# A nanobody's CDR3 loop against a DUF6881 protein

A tryptophan on a β-strand was the landmark of this site on the target, a DUF6881 domain-containing protein from Burkholderiaceae. Its indole ring belonged to a hydrophobic patch bordered by loops bearing acidic side chains. All structures and binding effects described here were predicted by computation, and none was measured at the bench.

Target sequence: MIYVCVRWIHAIPSEPVFIYSEIDPDNFELRKVEVCADGRMGLSDGANSDGETMLSTEPLPSLQEIATDPQFVPVEITQEEFEMMWPAALLMRRA

Starting nanobody: QVQLQESGGGLVQPGGSLRLSCAASGFTFSDYDMSWVRQAPGEGREWVSYISSDGSTTYYADSVKGRFTIARDNVKNTLYLLMDSLKSDDTAVYYCARHAGSSPIARIFNLFDVWGQGTQVTVSS

Numbering runs sequentially along each chain, not by an antibody scheme, so every residue numbered 100 or above belongs to the nanobody.

At the start, CDR3 covered the target's W8 and its hydrophobic companions I19, L60, P61, I66 and F72. From the nanobody's framework, V37 and R45 rested against target M54, while Q39 and R45 hydrogen-bonded to the backbone of target G51. Each step was built on and compared with the reference, meaning the best design up to that point.

## The polar rim and the patch around W8

In step 1, A100Q+S103N+I108T ranked lower than the starting design. A100 had lain against target W8, S103 had hydrogen-bonded to D69, and I108 had covered E58, L60 and P61. The variant could not be placed reliably on the target. Two nonpolar side chains had become polar, which may have cost packing, but no single mutation could be blamed.

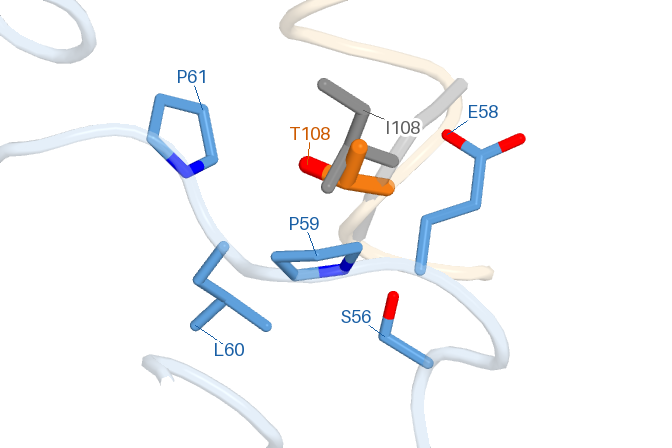
I108T near target S56, E58, L60 and P61, with the old side chain in gray, the new one in orange and target residues in blue. These views use one predicted model apiece and draw its polar contacts as dashes; the discussion ignores those that don't recur across predictions.

Step 2 made L111Y alone, and predicted affinity was lower. The leucine had sat among target W8, I19 and F72. No dependable pose emerged for the tyrosine, whose larger ring and hydroxyl group may have suited that hydrophobic spot poorly.

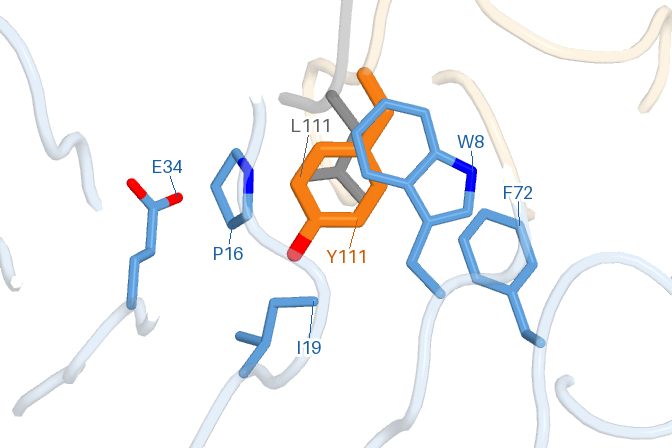
L111Y among target W8, P16, I19, E34 and F72.

L111I, in step 3, was also expected to hurt. Isoleucine matches leucine in size and hydrophobicity but branches closer to the backbone. Its placement was uncertain, so the contacts offered no explanation, though the result suggested that the space by target W8, I19 and F72 was sensitive to shape.

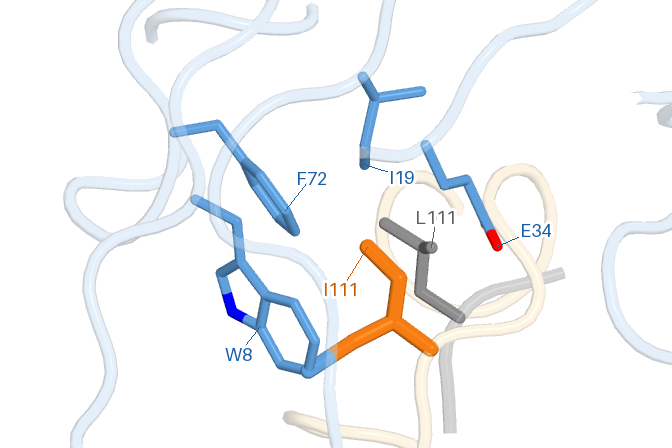
L111I beside target W8, I19, E34 and F72.

Step 4 introduced A100P+S103Y, which ranked far higher and became the reference. Proline kept both of alanine's interactions, the contact with target W8 and the backbone hydrogen bond to Q71. Tyrosine gave up serine's hydrogen bond to D69 and found no lasting partner. Those contacts did not account for the gain. Proline may have stiffened the loop in a useful conformation, but the two mutations were not separated here.

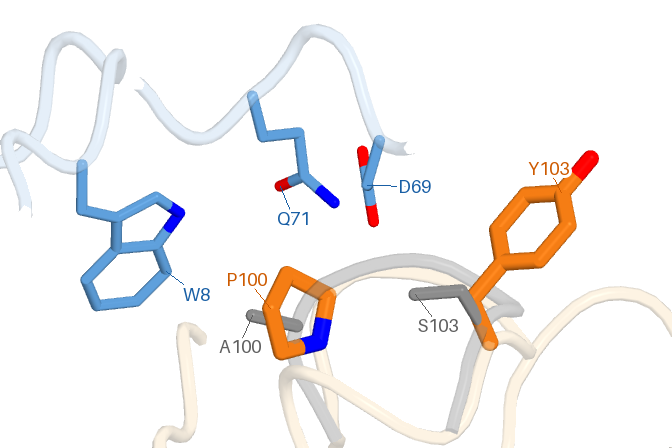
A100P+S103Y with target W8, D69 and Q71.

With P100W+A106F+I108K, step 5 gave a design expected to be a much weaker binder. P100 had adjoined target W8, A106 had grazed F72, and I108 had leaned on E58, L60 and P61. Lysine could in principle pair with E58, but there was no trustworthy model of the complex to show it. Two large aromatic rings in place of small residues may have crowded the loop.

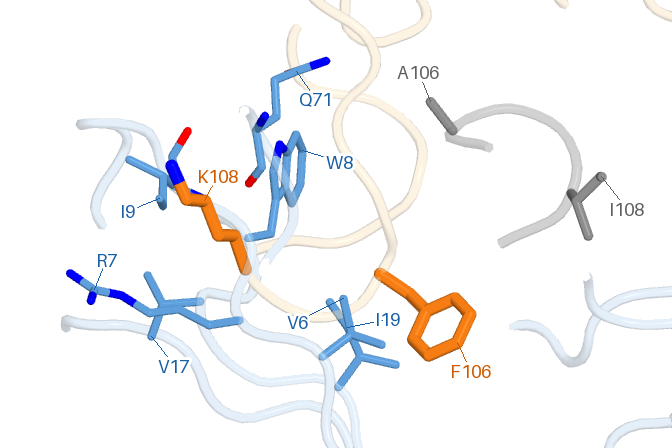
I108K and A106F, with the variant laid onto the earlier design's pose, near target V6, W8, I19 and Q71.

In step 6, P100Y+I105W+L111Y ranked far below the reference. All three positions had faced hydrophobic surface, with I105 nestled among target P61, I66 and F72. Each received a bigger aromatic side chain, and the binding mode became uncertain. Overfilling was a plausible cause, and L111Y had already been unfavorable alone.

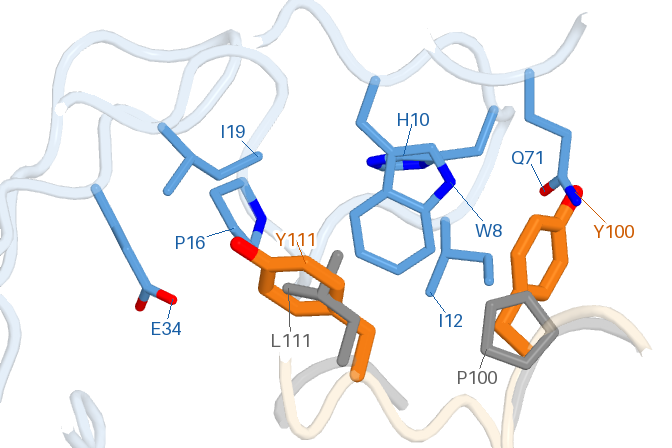
L111Y and P100Y in the vicinity of target W8, H10, I19 and Q71.

Step 7, P100G+F112M+D113I, lowered predicted affinity sharply. Beforehand, P100 had contacted target W8, F112 had rested on M54, and D113 had only brushed W8 and I12. The new contacts could not be assigned with confidence. Glycine might have loosened the loop, although losing the aromatic ring or the charge could have mattered as much.

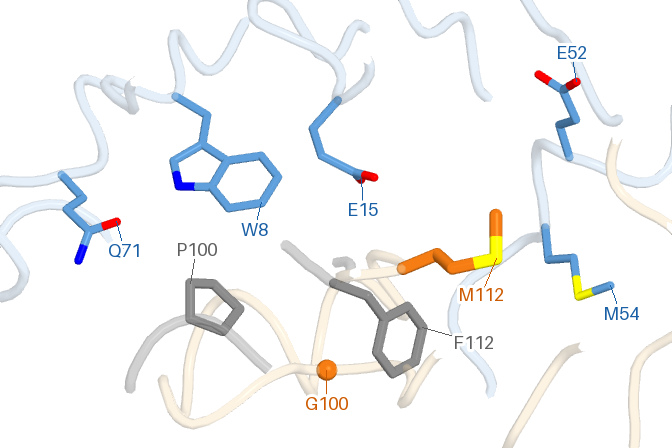
F112M and P100G with target W8, E15, E52, M54 and Q71.

## From the hydrophobic patch to the M54 loop

Step 8 changed three neighbors, F109L+N110L+L111V, and the result was expected to be a much stronger binder. It became the reference, with P100 and Y103 carried along. F109 had reached target V6, I19, L60 and I66, whereas leucine settled against F72 and kept the backbone hydrogen bond to K32. N110 had contacted M54 and hydrogen-bonded to the L55 backbone, while L110 only skimmed the stretch from M54 to T57. V111 retained W8 and F72 but no longer packed against I19.

Elsewhere, P100 gained packing against target Q71, and Y103 and I105 against D69, while I108 lost L60. Smaller side chains at 109 and 111 may have let the whole loop seat differently, but the credit belonged to the three mutations as a set.

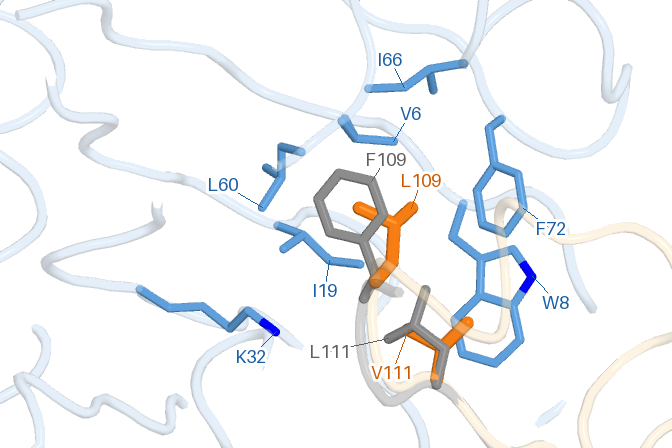
F109L and L111V against target V6, W8, I19, K32, L60, I66 and F72.

P100V+R107N+L109Q, in step 9, was expected to hurt badly. It replaced the proline beside target W8 and Q71, removed the charge that let R107 form a salt bridge with E58, and put an amide where L109 had met F72. Any of these could have contributed, and the variant had no convincing pose to tell them apart.

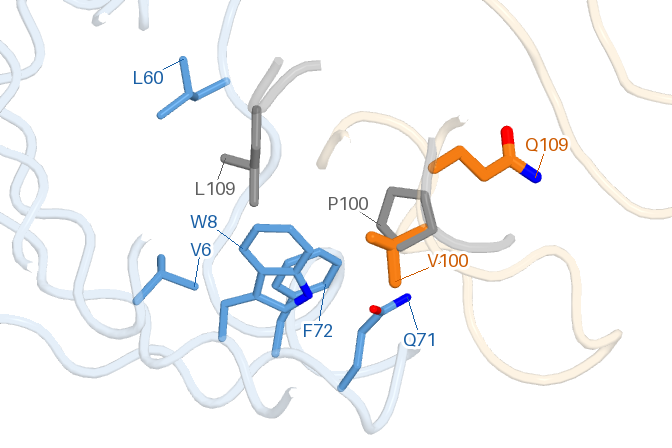
P100V and L109Q, superimposed on the earlier design's pose, with target V6, W8, L60, Q71 and F72.

Step 10 tested F112L by itself, and it ranked far lower. Phenylalanine had packed against target M54, whereas leucine made only glancing contact with M54, W8 and E15. New packing appeared elsewhere, I108 on L60, L109 on I66 and L110 on M54, without making up the difference. Aromatic rings often pair well with methionine, and hydrophobicity alone seemed insufficient here.

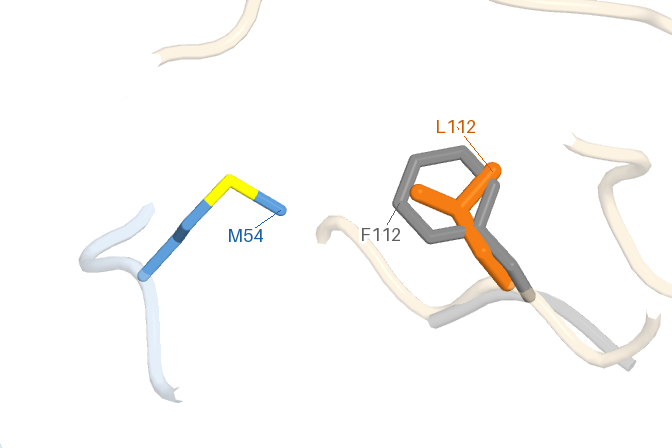
F112L next to target M54.

## The D69 edge and the proline at target position 61

In step 11, Y103S raised predicted affinity, and the restored serine was carried forward in a new reference. Tyrosine had simply leaned on target D69, while serine both touched it and hydrogen-bonded to it, as suits a small hydroxyl beside an aspartate. D113 lost its packing against I12. In hindsight, A100P was the likelier source of the gain in step 4, although the surrounding loop had changed since then.

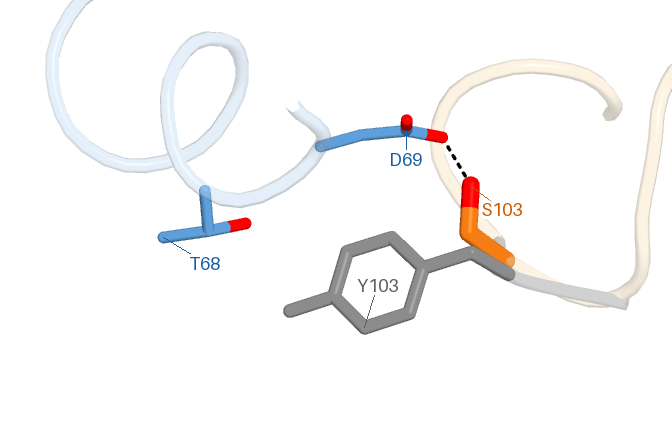
Y103S beside target T68 and D69.

Step 12 combined P100A+I105A+I108L and produced what was expected to be a far weaker binder. A100 kept target W8 and the backbone bond to Q71 but lost the packing against Q71. A105 still met I66 and F72, yet no longer reached P61 or D69. L108 reproduced isoleucine's contacts, and P104 picked up P61. The lost contacts pointed toward the two alanines, without isolating either.

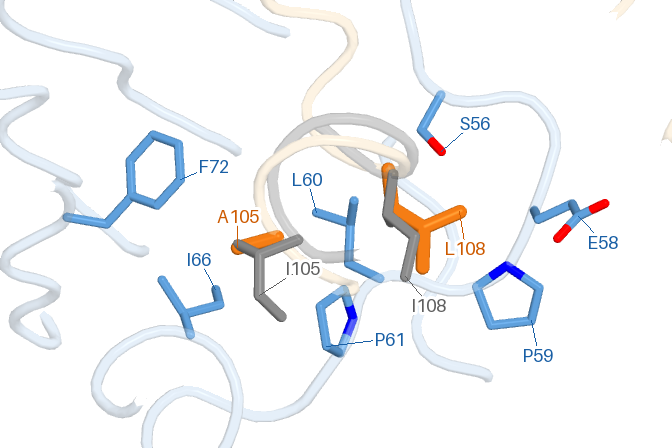
I108L and I105A with target S56, E58, P61, I66 and F72.

## Around M54, W8 and F72

For F112E, in step 13, predicted affinity was far lower. In this reference F112 touched target W8, E15 and M54 only lightly, and glutamate did the same. L109 gained L60 and I66, D113 gained I12, and S103 lost its packing on D69. The contacts alone did not explain so large a drop. Repulsion from E15 was possible, but since leucine had also fared poorly, a role for the ring in supporting the loop fitted both results better.

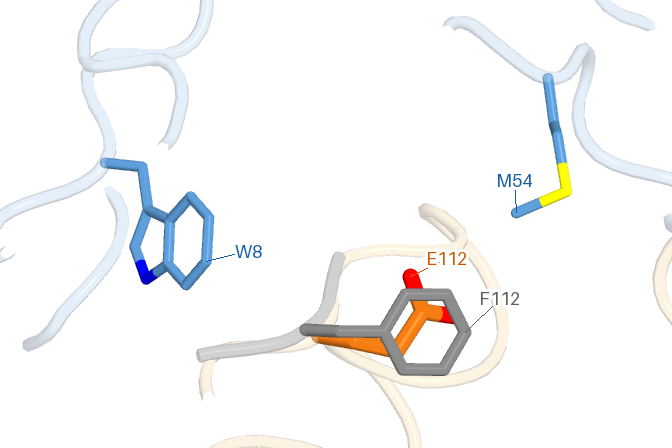
F112E near target W8 and M54.

Step 14 brought I105L+V111Q+F112R, which ranked much lower. I105 had spanned target P61, I66, D69 and F72, and V111 had sat against W8 and F72. The variant's position was too uncertain to interpret. An amide on the aromatic patch and a charge in place of F112 both looked chemically unfavorable, while the effect of I105L remained unknown.

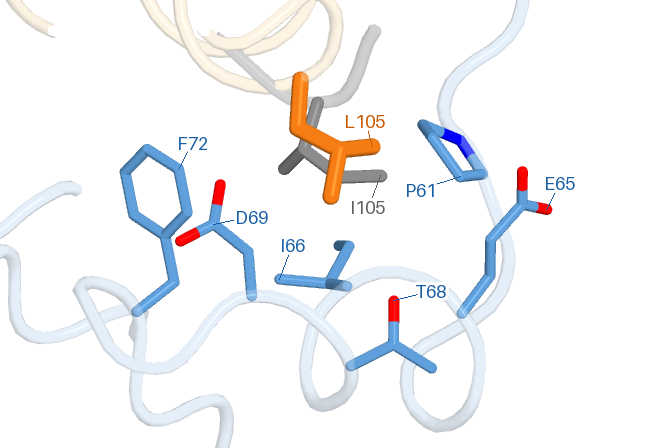
I105L among target P61, E65, I66, D69 and F72.

P100Q+L110I, in step 15, was expected to hurt considerably. Glutamine hydrogen-bonded to target Q71 but lost proline's backbone bond to it, along with the packing against W8 and Q71. L110 by now rested on S56, and isoleucine kept that contact while adding M54. Packing of S103 on D69 and of D113 on W8 also disappeared. Reduced coverage of W8 seemed the likelier cause, though L110I was not tested alone.

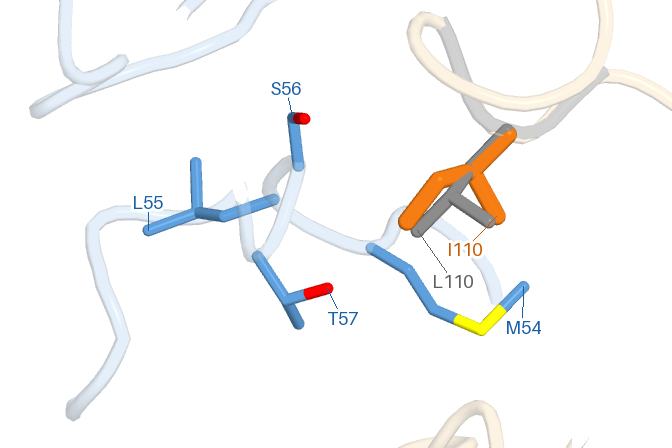
L110I alongside target M54, L55, S56 and T57.

Step 16 made I105V, which ranked about level with the reference, so isoleucine stayed. Valine, one carbon smaller, let go of target P61 but held I66, D69 and F72, while S103 lost its packing on D69. The reach to P61 therefore appeared dispensable, at least while a branched hydrophobic residue covered the rest.

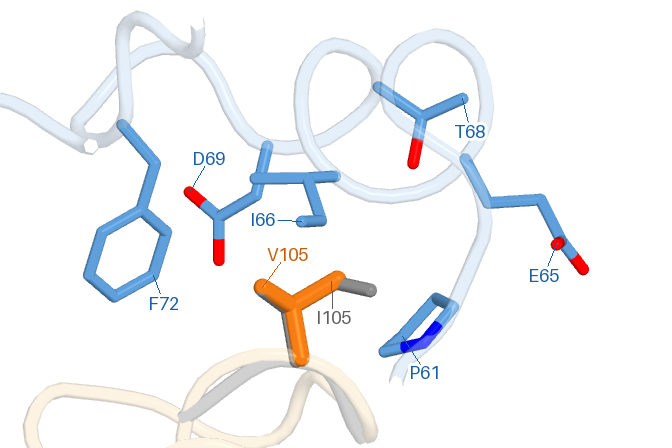
I105V with target P61, I66, D69 and F72.

In step 17, P104F+V111G+F112R left predicted affinity far lower. P104 had made no persistent contact with the target, though it may have shaped the loop. Glycine removed the side chain that had met W8 and F72, and arginine replaced the ring near M54. No reliable pose was obtained, and the three effects could not be disentangled.

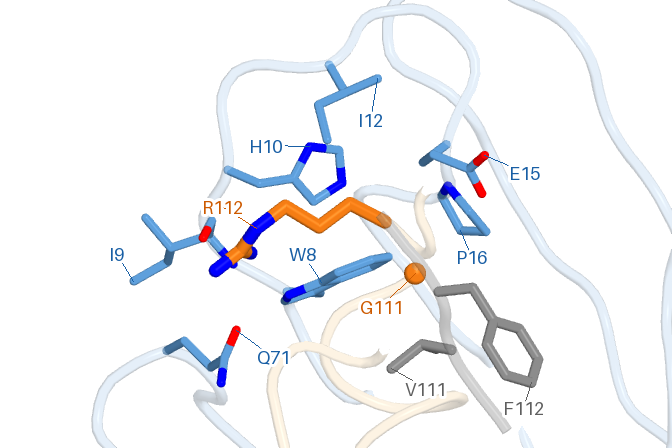
F112R and V111G, overlaid on the earlier design's pose, near target W8, I12, E15 and Q71.

## The interface as a whole

The best design was the reference established in step 11, which differed from the start by A100P+F109L+N110L+L111V. It ranked far higher than the starting nanobody, and its interface was modelled with confidence.

Final sequence: QVQLQESGGGLVQPGGSLRLSCAASGFTFSDYDMSWVRQAPGEGREWVSYISSDGSTTYYADSVKGRFTIARDNVKNTLYLLMDSLKSDDTAVYYCARHPGSSPIARILLVFDVWGQGTQVTVSS

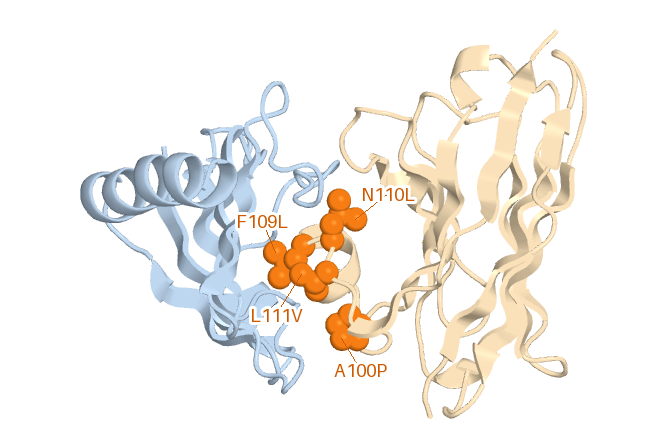
The whole final complex, with the target in pale blue, the nanobody in pale orange and the side chains that differ from the start as orange spheres.

The predictions favored a CDR3 that covered target W8 and F72 with compact hydrophobic side chains. That meant proline at 100 against W8 and Q71, isoleucine or valine at 105 against I66 and F72, and L109, L110 and V111 taken as a group. Position 112 called for phenylalanine despite its light contacts, and at 103 a serine bonded to target D69 was preferred to tyrosine.

Around this core, the best design retained the salt bridge from R107 to target E58 and the backbone hydrogen bonds from positions 100, 108 and 109 to Q71, S56 and K32. Its framework residues V37, Q39 and R45 held the target's G51 to M54 loop, and W115 hydrogen-bonded to target E15, although no mutation probed the framework.

The predictions argued most directly against leucine or glutamate at 112 and, in the starting loop, tyrosine or isoleucine at 111. Less directly, because the mutations came in combinations, they disfavored giving up P100, loading the loop with several large aromatic residues, and placing polar side chains at 109 or 111 over the hydrophobic patch.